The target was the ribonuclease P protein component from Rhizobiaceae.

Target sequence: MSEEDNKKPVGRLKSRSQFLVVRNGERRKGPLFLLEVLNRNDVTLIPRIGFTVTKKQGDAVRRNRIRRRLKEAVRLSAKKILKPGHDYVIIAKRDVLFASFEDLCTHFIERVN

Starting binder sequence: MKDIEKFSPEEQEIIRYYEKRIEAAGDDAIKVVDLIHELYNAMPKGEKQEQAIDIMREENLDL

The predicted pose of the binder on its target:
């Protein structure tokens, strides 16, 4: 019975159906990405996060680079700020490639809160 | 859109309308997602609505 004084786990969204459901949640637009947030109304559920880009953002190397930058920025704060019972999807713009790492972290925290 | 022949003529018209607008949005990820959301709301409620959105997100987002 973990009350998570330390670190609460953060899950991943991977399946089509998980991404589909979150798209009907709240949309929080930012300069570098859109954040979709779905409250599942059950605080016993671990928070989950997923990352997407459009296919027109470039080849696979560019798209994976965008994802990697976001995953790293999220890793530093997600366990602290993501709320139990919520699912999150980041939909990235190409601008993520050119933003400073500090800006990525700041924008992520601001969109979540 | 993949499998468009499985949709009714009314549904196909709605889907094709949004396909054109999504294509015009280019690499603007926020606009693409907004348009997919509009497509969802424009379609008759039901299983076909959910299928269309799943296909459109898969065709446009790198999931």
């Amino acid at each position: 019975m973990s009350e998570e004084d330390n670190k609460k786990p953060v899950g991943r969204l991977k399946s089509r159906s998980q991404f589909l459901v979150v798209r009907n949640g709240e949309r929080r637009k930012g300069p570098l990405f859109l954040l979709e947030v779905l409250n599942r109304n059950d605080v016993t559920l671990i928070p989950r996060i997923g990352f997407t880009v459009t296919k027109k953002q470039g080849d696979a190397v560019r798209r994976n680079r965008i994802r990697r930058r976001l995953k790293e920025a999220v890793r530093l704060s997600a366990k602290k700020i993501l709320k139990p019972g919520h699912d999150y999807v980041i939909i990235a713009k190409r601008d993520v490639l050119f933003a400073s790492f500090e800006d990525l972290c700041t924008h992520f925290i601001e969109r979540v809160n | 859109m993949k499998d468009i022949e499985k949709f009714s003529p009314e549904e196909q018209e709605i889907i094709r309308y949004y396909e054109k607008r999504i294509e015009a949005a280019g690499d603007d990820a926020i606009k693409v997602v907004d348009l997919i959301h509009e497509l969802y709301n424009a379609m008759p409620k039901g299983e076909k609505q959910e299928q269309a959105i799943d296909i459109m997100r898969e065709e446009n987002l790198d999931l």

All structures and outcomes described here are predictions from models, and none has been checked by experiment.

The first trial changed the binder's Glu59 to Gln and Leu61 to Arg. Glu59 had grazed the target's Lys55, while Leu61 lay against its Thr54. The variant was a far poorer predicted binder, with no reliable placement on the target. Both changes added net positive charge, which probably suited this basic surface badly.

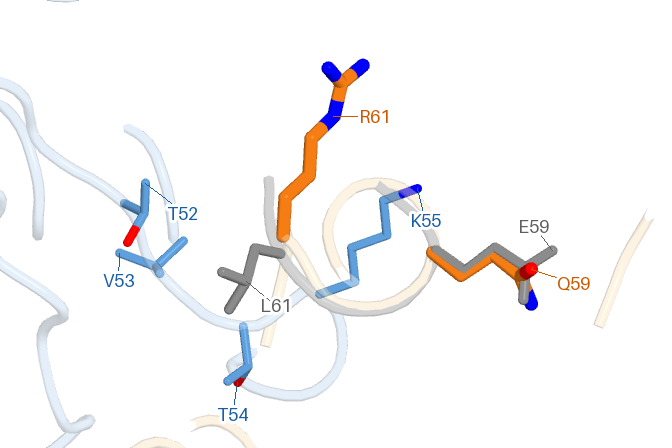
Leu61 to Arg and Glu59 to Gln, overlaid on the parent pose near Thr54 and Lys55, with old side chains gray, new ones orange and target residues blue. Here and below, any dashes link polar atoms that lie close in one sampled model; the text follows the consensus of the predictions, so the two can differ.

The second trial combined Tyr40 to Arg, Ile53 to Tyr and Asp62 to Pro. On the target, Tyr40 had touched Arg23 and Asn24, Ile53 had touched Leu20 and Arg23, and Asp62 had paired with the Val53 backbone and formed salt bridges to Arg63 and Arg67. Predicted binding hardly moved, and the parent sequence stayed. Arg40 and Tyr53 hydrogen-bonded to Asn24 and the Arg23 backbone, respectively, while Pro62 merely rested on Lys55. Gains and losses may have cancelled.

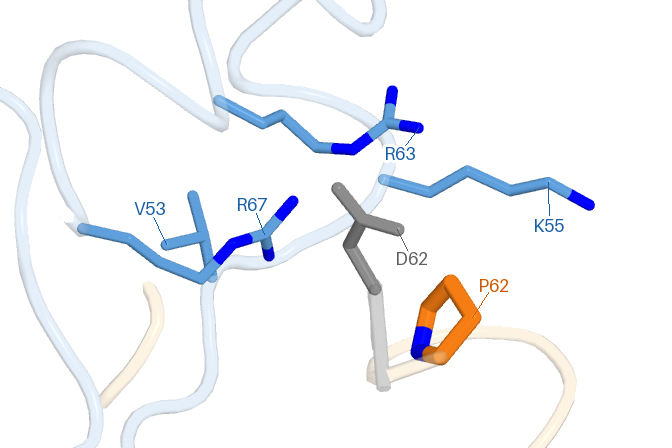
Asp62 to Pro, with the target's Val53, Lys55, Arg63 and Arg67.

Next came Ile53 to Ala and Glu58 to Gly, both in the binder's third helix. Ile53 had covered the target's Leu20 and Arg23, and Glu58 had engaged Arg16 and Lys55. The pair underperformed badly in silico and yielded no dependable pose. Lost nonpolar surface, a lost salt bridge and glycine's weak helix propensity could all have contributed.

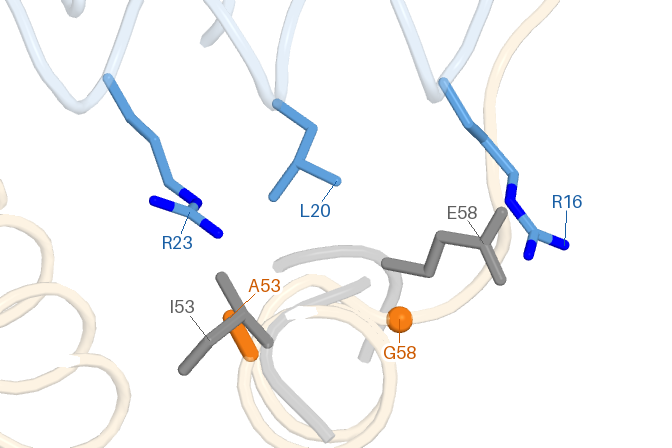
Glu58 to Gly and Ile53 to Ala, overlaid on the parent pose beside the target's Arg16, Leu20 and Arg23.

The fourth trial changed Glu58 to Asp and Asn60 to Thr. Glu58 had formed a salt bridge with the target's Arg16, and Asn60 a backbone hydrogen bond with Lys55. A poorer predicted binder resulted, its position uncertain. Aspartate's shorter reach or threonine's branching may have disturbed this end of the helix.

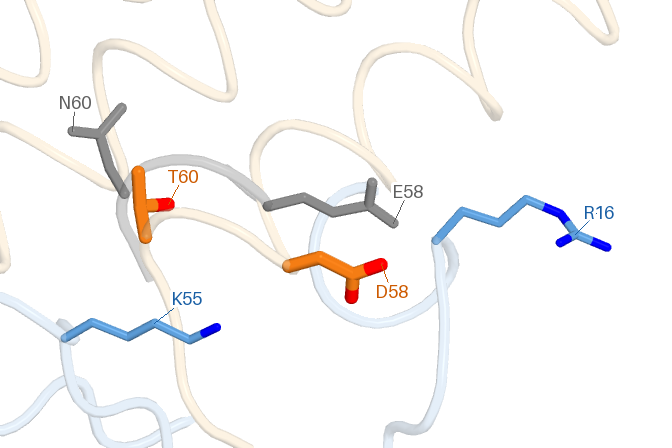
Asn60 to Thr and Glu58 to Asp, near the target's Arg16 and Lys55.

The fifth trial brought Ile30 to Val, Asp54 to Glu and Arg57 to Phe. Ile30 had contacted the target's Lys29, Leu34 and Lys93, Asp54 had paired with Arg16, and Arg57 had met Arg23 and Glu36. The variant matched the parent sequence in silico and was not kept. Val30 retained Leu34, Glu54 touched Arg16 without a salt bridge, and Phe57 lay on Arg16, Phe19 and Leu20. New packing perhaps offset lost charge pairs.

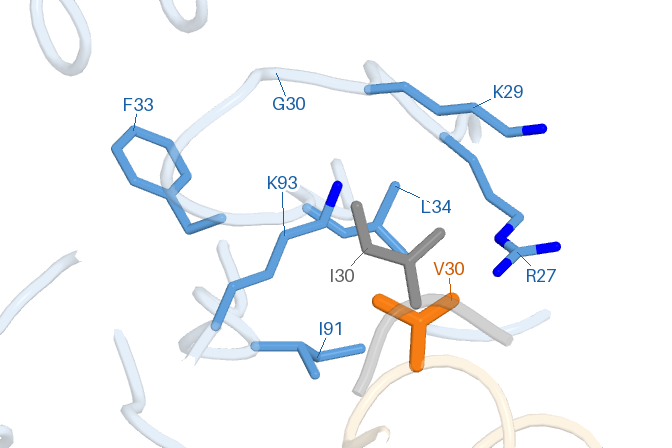
Ile30 to Val, with target residues including Lys29, Leu34 and Lys93.

The sixth trial changed Ile30 to Leu, Glu59 to Trp and Asn60 to Gln. Ile30 had sat against the target's Lys29, Leu34 and Lys93, and the other two beside Lys55. This was a much poorer predicted binder. Without a credible pose, no single change could be blamed.

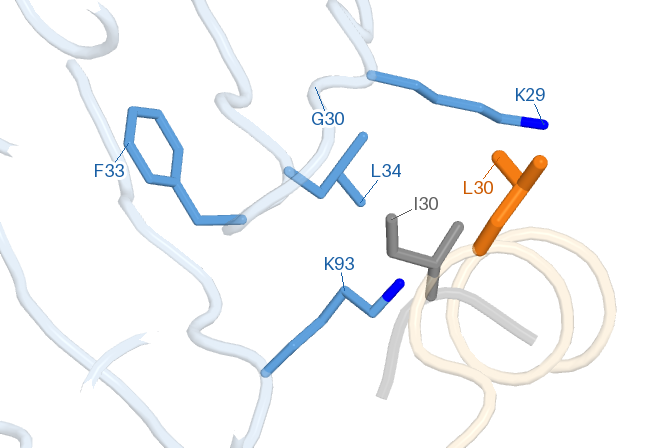
Ile30 to Leu, overlaid on the parent pose near the target's Lys29, Leu34 and Lys93.

In the seventh trial, Ile53 to Tyr was made alone, at the position facing the target's Leu20 and Arg23. It outperformed the parent sequence in silico by a wide margin and replaced it. The binder shifted, with Tyr53 lying on Arg16 and Leu20. Its Val32 reached the target's Thr54, and its Asp34 and His37 reached Arg23, although Asp27 lost a salt bridge to Arg94. The broad ring probably suited both leucine and the aliphatic stem of arginine. Its companions in the second trial may have masked this benefit.

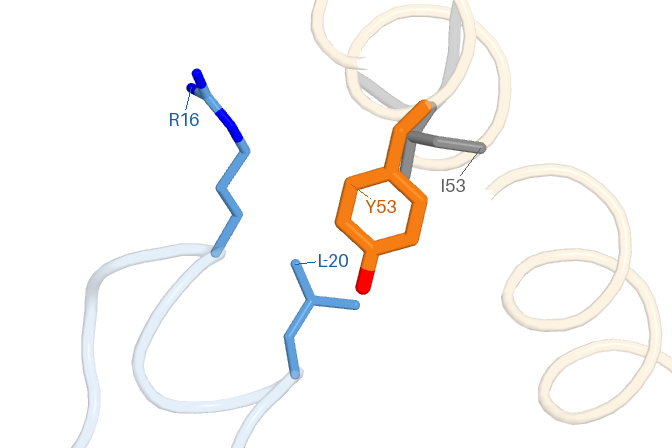
Ile53 to Tyr beside the target's Arg16 and Leu20, with the old binder overlaid on the new pose.

The eighth trial made Leu61 to Arg alone, in the binder's terminal loop, where leucine now touched the target's Thr52 and Thr54. The variant underperformed severely in silico and had no trustworthy pose. A long, charged side chain seemed ill suited to this strand edge, which might also explain the first trial.

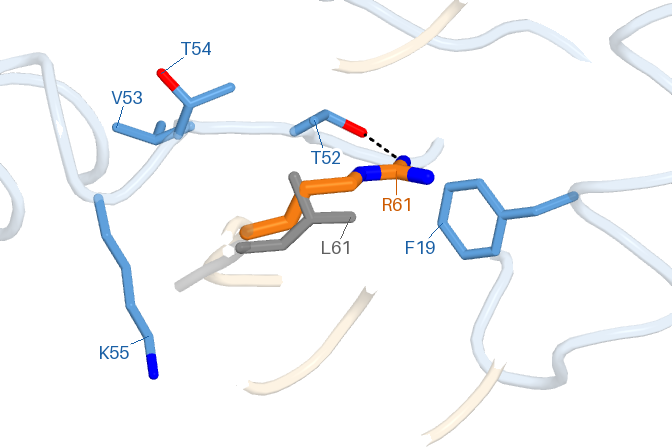
Leu61 to Arg, with the target's Phe19 and Thr52 through Lys55.

The ninth trial paired Ile30 to Val with Leu61 to Ile. Ile30 had touched the target's Leu34 and Lys93, and Leu61 its Thr52 and Thr54. This better predicted binder became the parent sequence. Val30 kept Leu34, Ile61 kept Thr52, and the binder's Asp27 regained Arg94. Compact, branched side chains may have seated more easily, although their separate effects were unresolved.

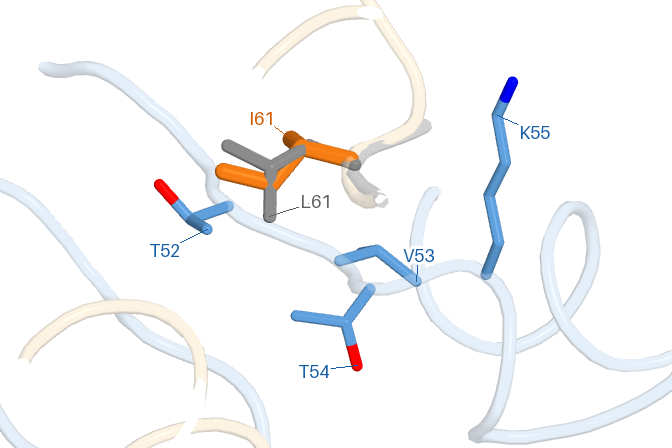
Leu61 to Ile, with the target's Thr52 through Lys55.

The tenth trial changed Ile55 to Asp and Ile61 to Phe. Ile55 had no lasting target contact, and Ile61 rested on the target's Thr52. A far poorer predicted binder emerged. Asp55 only brushed Arg16, Phe61 spread over Val53, Thr54 and Ile91, and the binder moved, separating its Tyr53 from Arg16. The bulky ring may have displaced it, or aspartate may have weakened the helix.

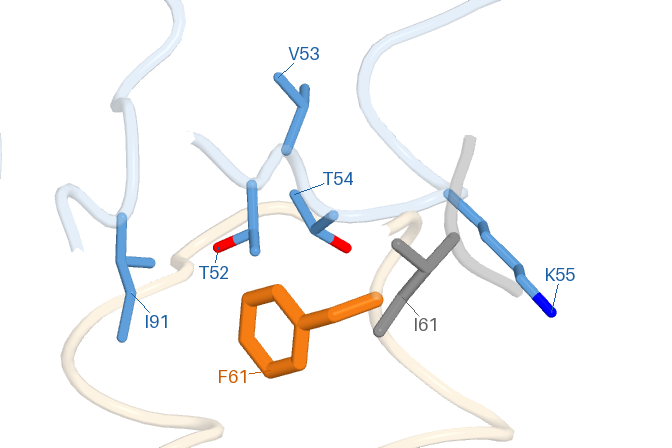
Ile61 to Phe, with the target's Thr52 through Lys55 and Ile91.

Glu50 to Phe and Glu59 to Lys followed. Glu50 had formed a salt bridge with the target's Arg16, while Glu59 skimmed Lys55. Performance in silico was level with the parent sequence, which was retained. Phe50 covered Arg16 and Leu20, perhaps trading charge pairing for packing, and Lys59 remained peripheral.

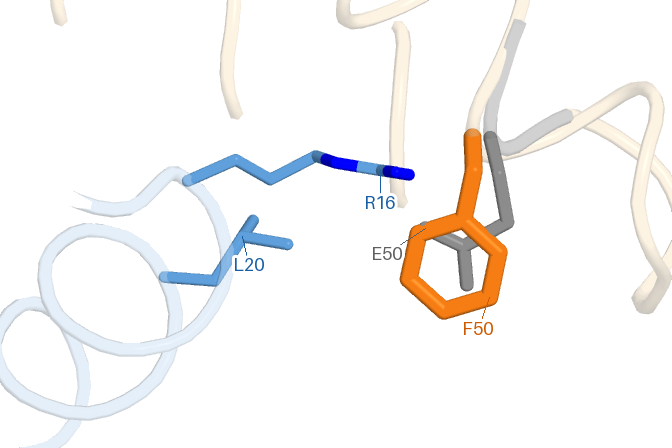
Glu50 to Phe, beside the target's Arg16 and Leu20.

The twelfth trial changed Gly26 to Asn and Asn60 to Phe. Gly26, in a loop, had scarcely met the target's Lys56, and Asn60 bonded to the Lys55 backbone. The variant was a comparable predicted binder and was set aside. Asn26 stayed marginal, and Phe60 preserved the bond, which required only main-chain atoms.

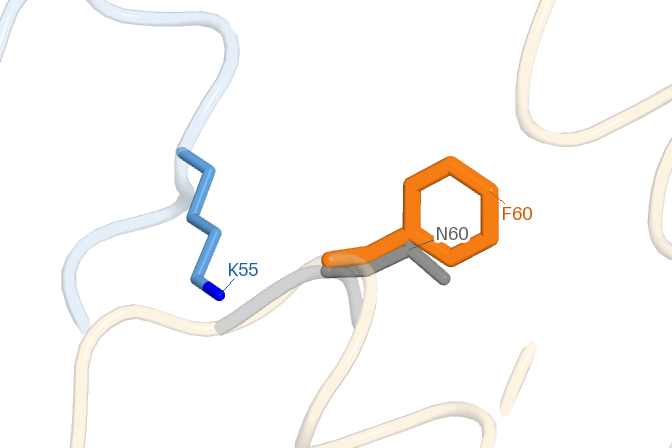
Asn60 to Phe, beside the target's Lys55.

The thirteenth trial made Asn60 to Tyr alone, again opposite the target's Lys55. It neither outperformed nor underperformed in silico, so Asn60 remained. The backbone bond survived, suggesting that an aromatic side chain was tolerated but added little.

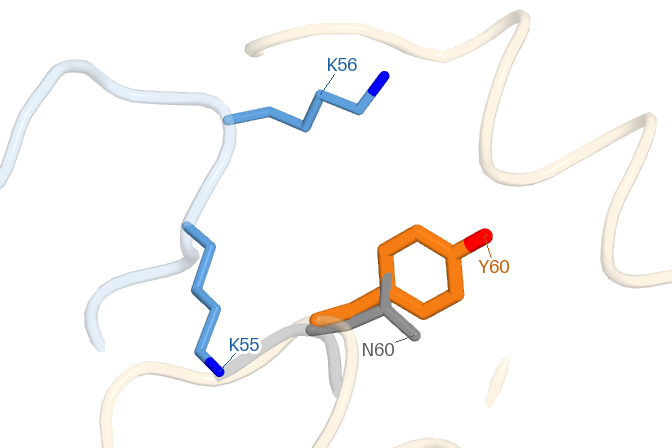
Asn60 to Tyr, with the target's Lys55 and Lys56.

The fourteenth trial changed Ala29 to Arg in the second helix, where alanine sat against the target's Thr54 and Gln57. Predicted binding fell sharply, and no convincing pose was found. Arginine probably crowded this close contact while bringing positive charge near the target's Lys93 and Arg94.

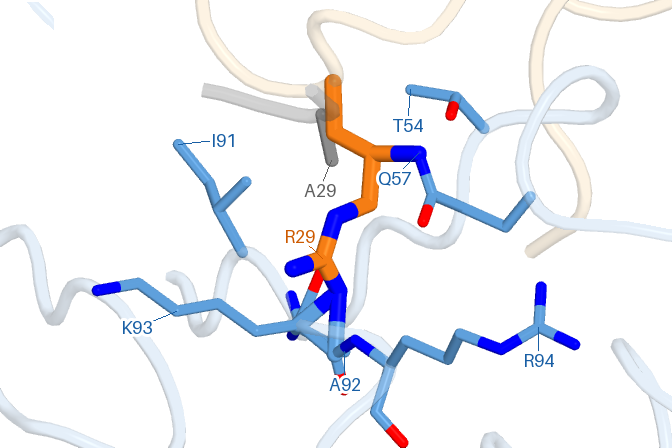
Ala29 to Arg, with target residues including Thr54, Gln57, Lys93 and Arg94.

The fifteenth trial combined His37 to Tyr, Tyr40 to Phe and Asp54 to Glu. These residues had contacted the target's Arg23, Leu20 and Arg16, respectively. The combination outperformed the parent sequence in silico and was carried forward. Tyr37 spanned Leu20 and Arg23, Phe40 stayed on Leu20, and Glu54 maintained the Arg16 salt bridge, though Glu50 lost its own. The binder's Tyr53 gained hydrogen bonds to the backbone of Arg16 and Leu20. A closer fit around this target helix probably helped, but no change was isolated.

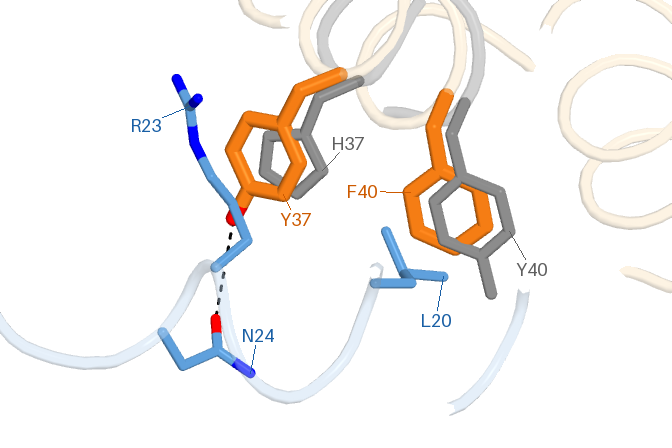
His37 to Tyr and Tyr40 to Phe, with the target's Leu20, Arg23 and Asn24.

The sixteenth trial changed Tyr37 to Val and Leu63 to Lys. Tyr37 had lain on the target's Leu20 and Arg23, and the terminal Leu63 on Arg16. The result was an equivalent predicted binder, and neither change was kept. Val37 reached both of tyrosine's partners, so a ring appeared unnecessary there, while Lys63 only grazed Arg67.

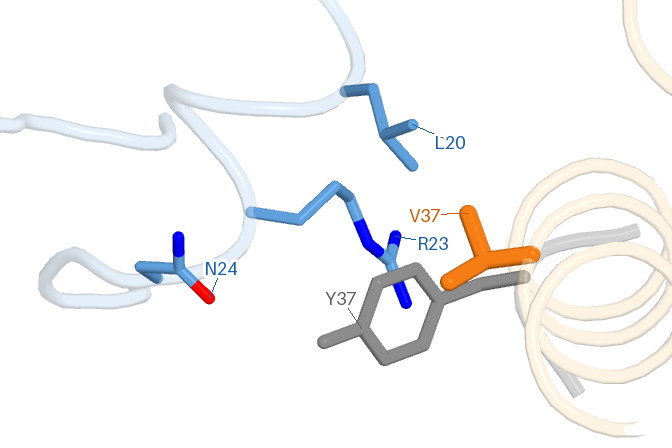
Tyr37 to Val, with the target's Leu20, Arg23 and Asn24.

The seventeenth trial changed Asp62 to Glu. The aspartate had bonded to the target's Val53 backbone and formed salt bridges with Arg63 and Arg67. The variant underperformed in silico and was dropped. Glu62 kept Val53 and Arg63 but lost Arg67, suggesting that the shorter side chain better placed its carboxylate between the arginines.

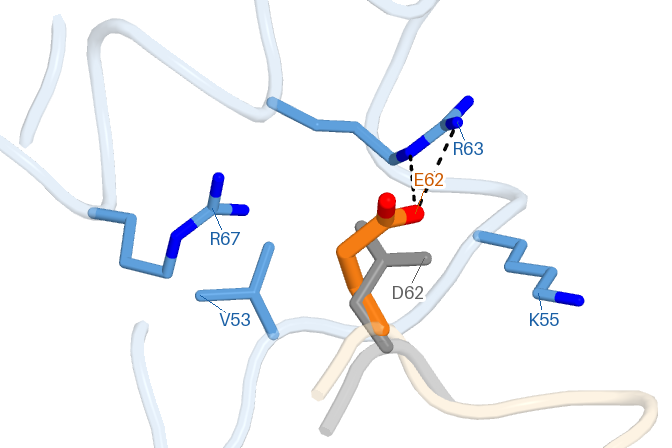
Asp62 to Glu, with the target's Val53, Lys55, Arg63 and Arg67.

The best design came from the fifteenth trial and carried Ile30 to Val, His37 to Tyr, Tyr40 to Phe, Ile53 to Tyr, Asp54 to Glu and Leu61 to Ile. It was a far better predicted binder than the starting sequence, with a confidently modelled interface.

Final binder sequence: MKDIEKFSPEEQEIIRYYEKRIEAAGDDAVKVVDLIYELFNAMPKGEKQEQAYEIMREENIDL

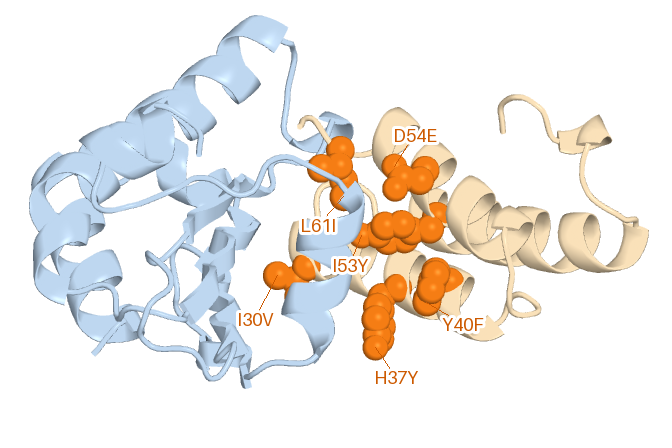
The final complex, with the target pale blue, the binder pale orange and side chains differing from the start as orange spheres.

Overall, the predictions favored covering the target's Arg16, Leu20 and Arg23 with tyrosine at binder position 53, the clearest single gain, supported by Phe40 and either tyrosine or valine at 37. The binder's acidic residues complemented the surrounding arginines: Asp27 met Arg94, Asp34 met Arg23 and Arg27, Glu54 met Arg16, and Asp62 met Arg63 and Arg67. Against the target's strands and adjoining loop, the models preferred compact nonpolar side chains, namely alanine at 29, valine at 30 and isoleucine at 61. Positions 58, 60 and 62 supplied backbone hydrogen bonds to the target's Lys55 and Val53, with 60 tolerating aromatic rings. The predictions argued against arginine at 29 or 61 and glutamate at 62, and, less certainly because other changes accompanied them, against phenylalanine at 61 or shorter side chains at 53 and 58.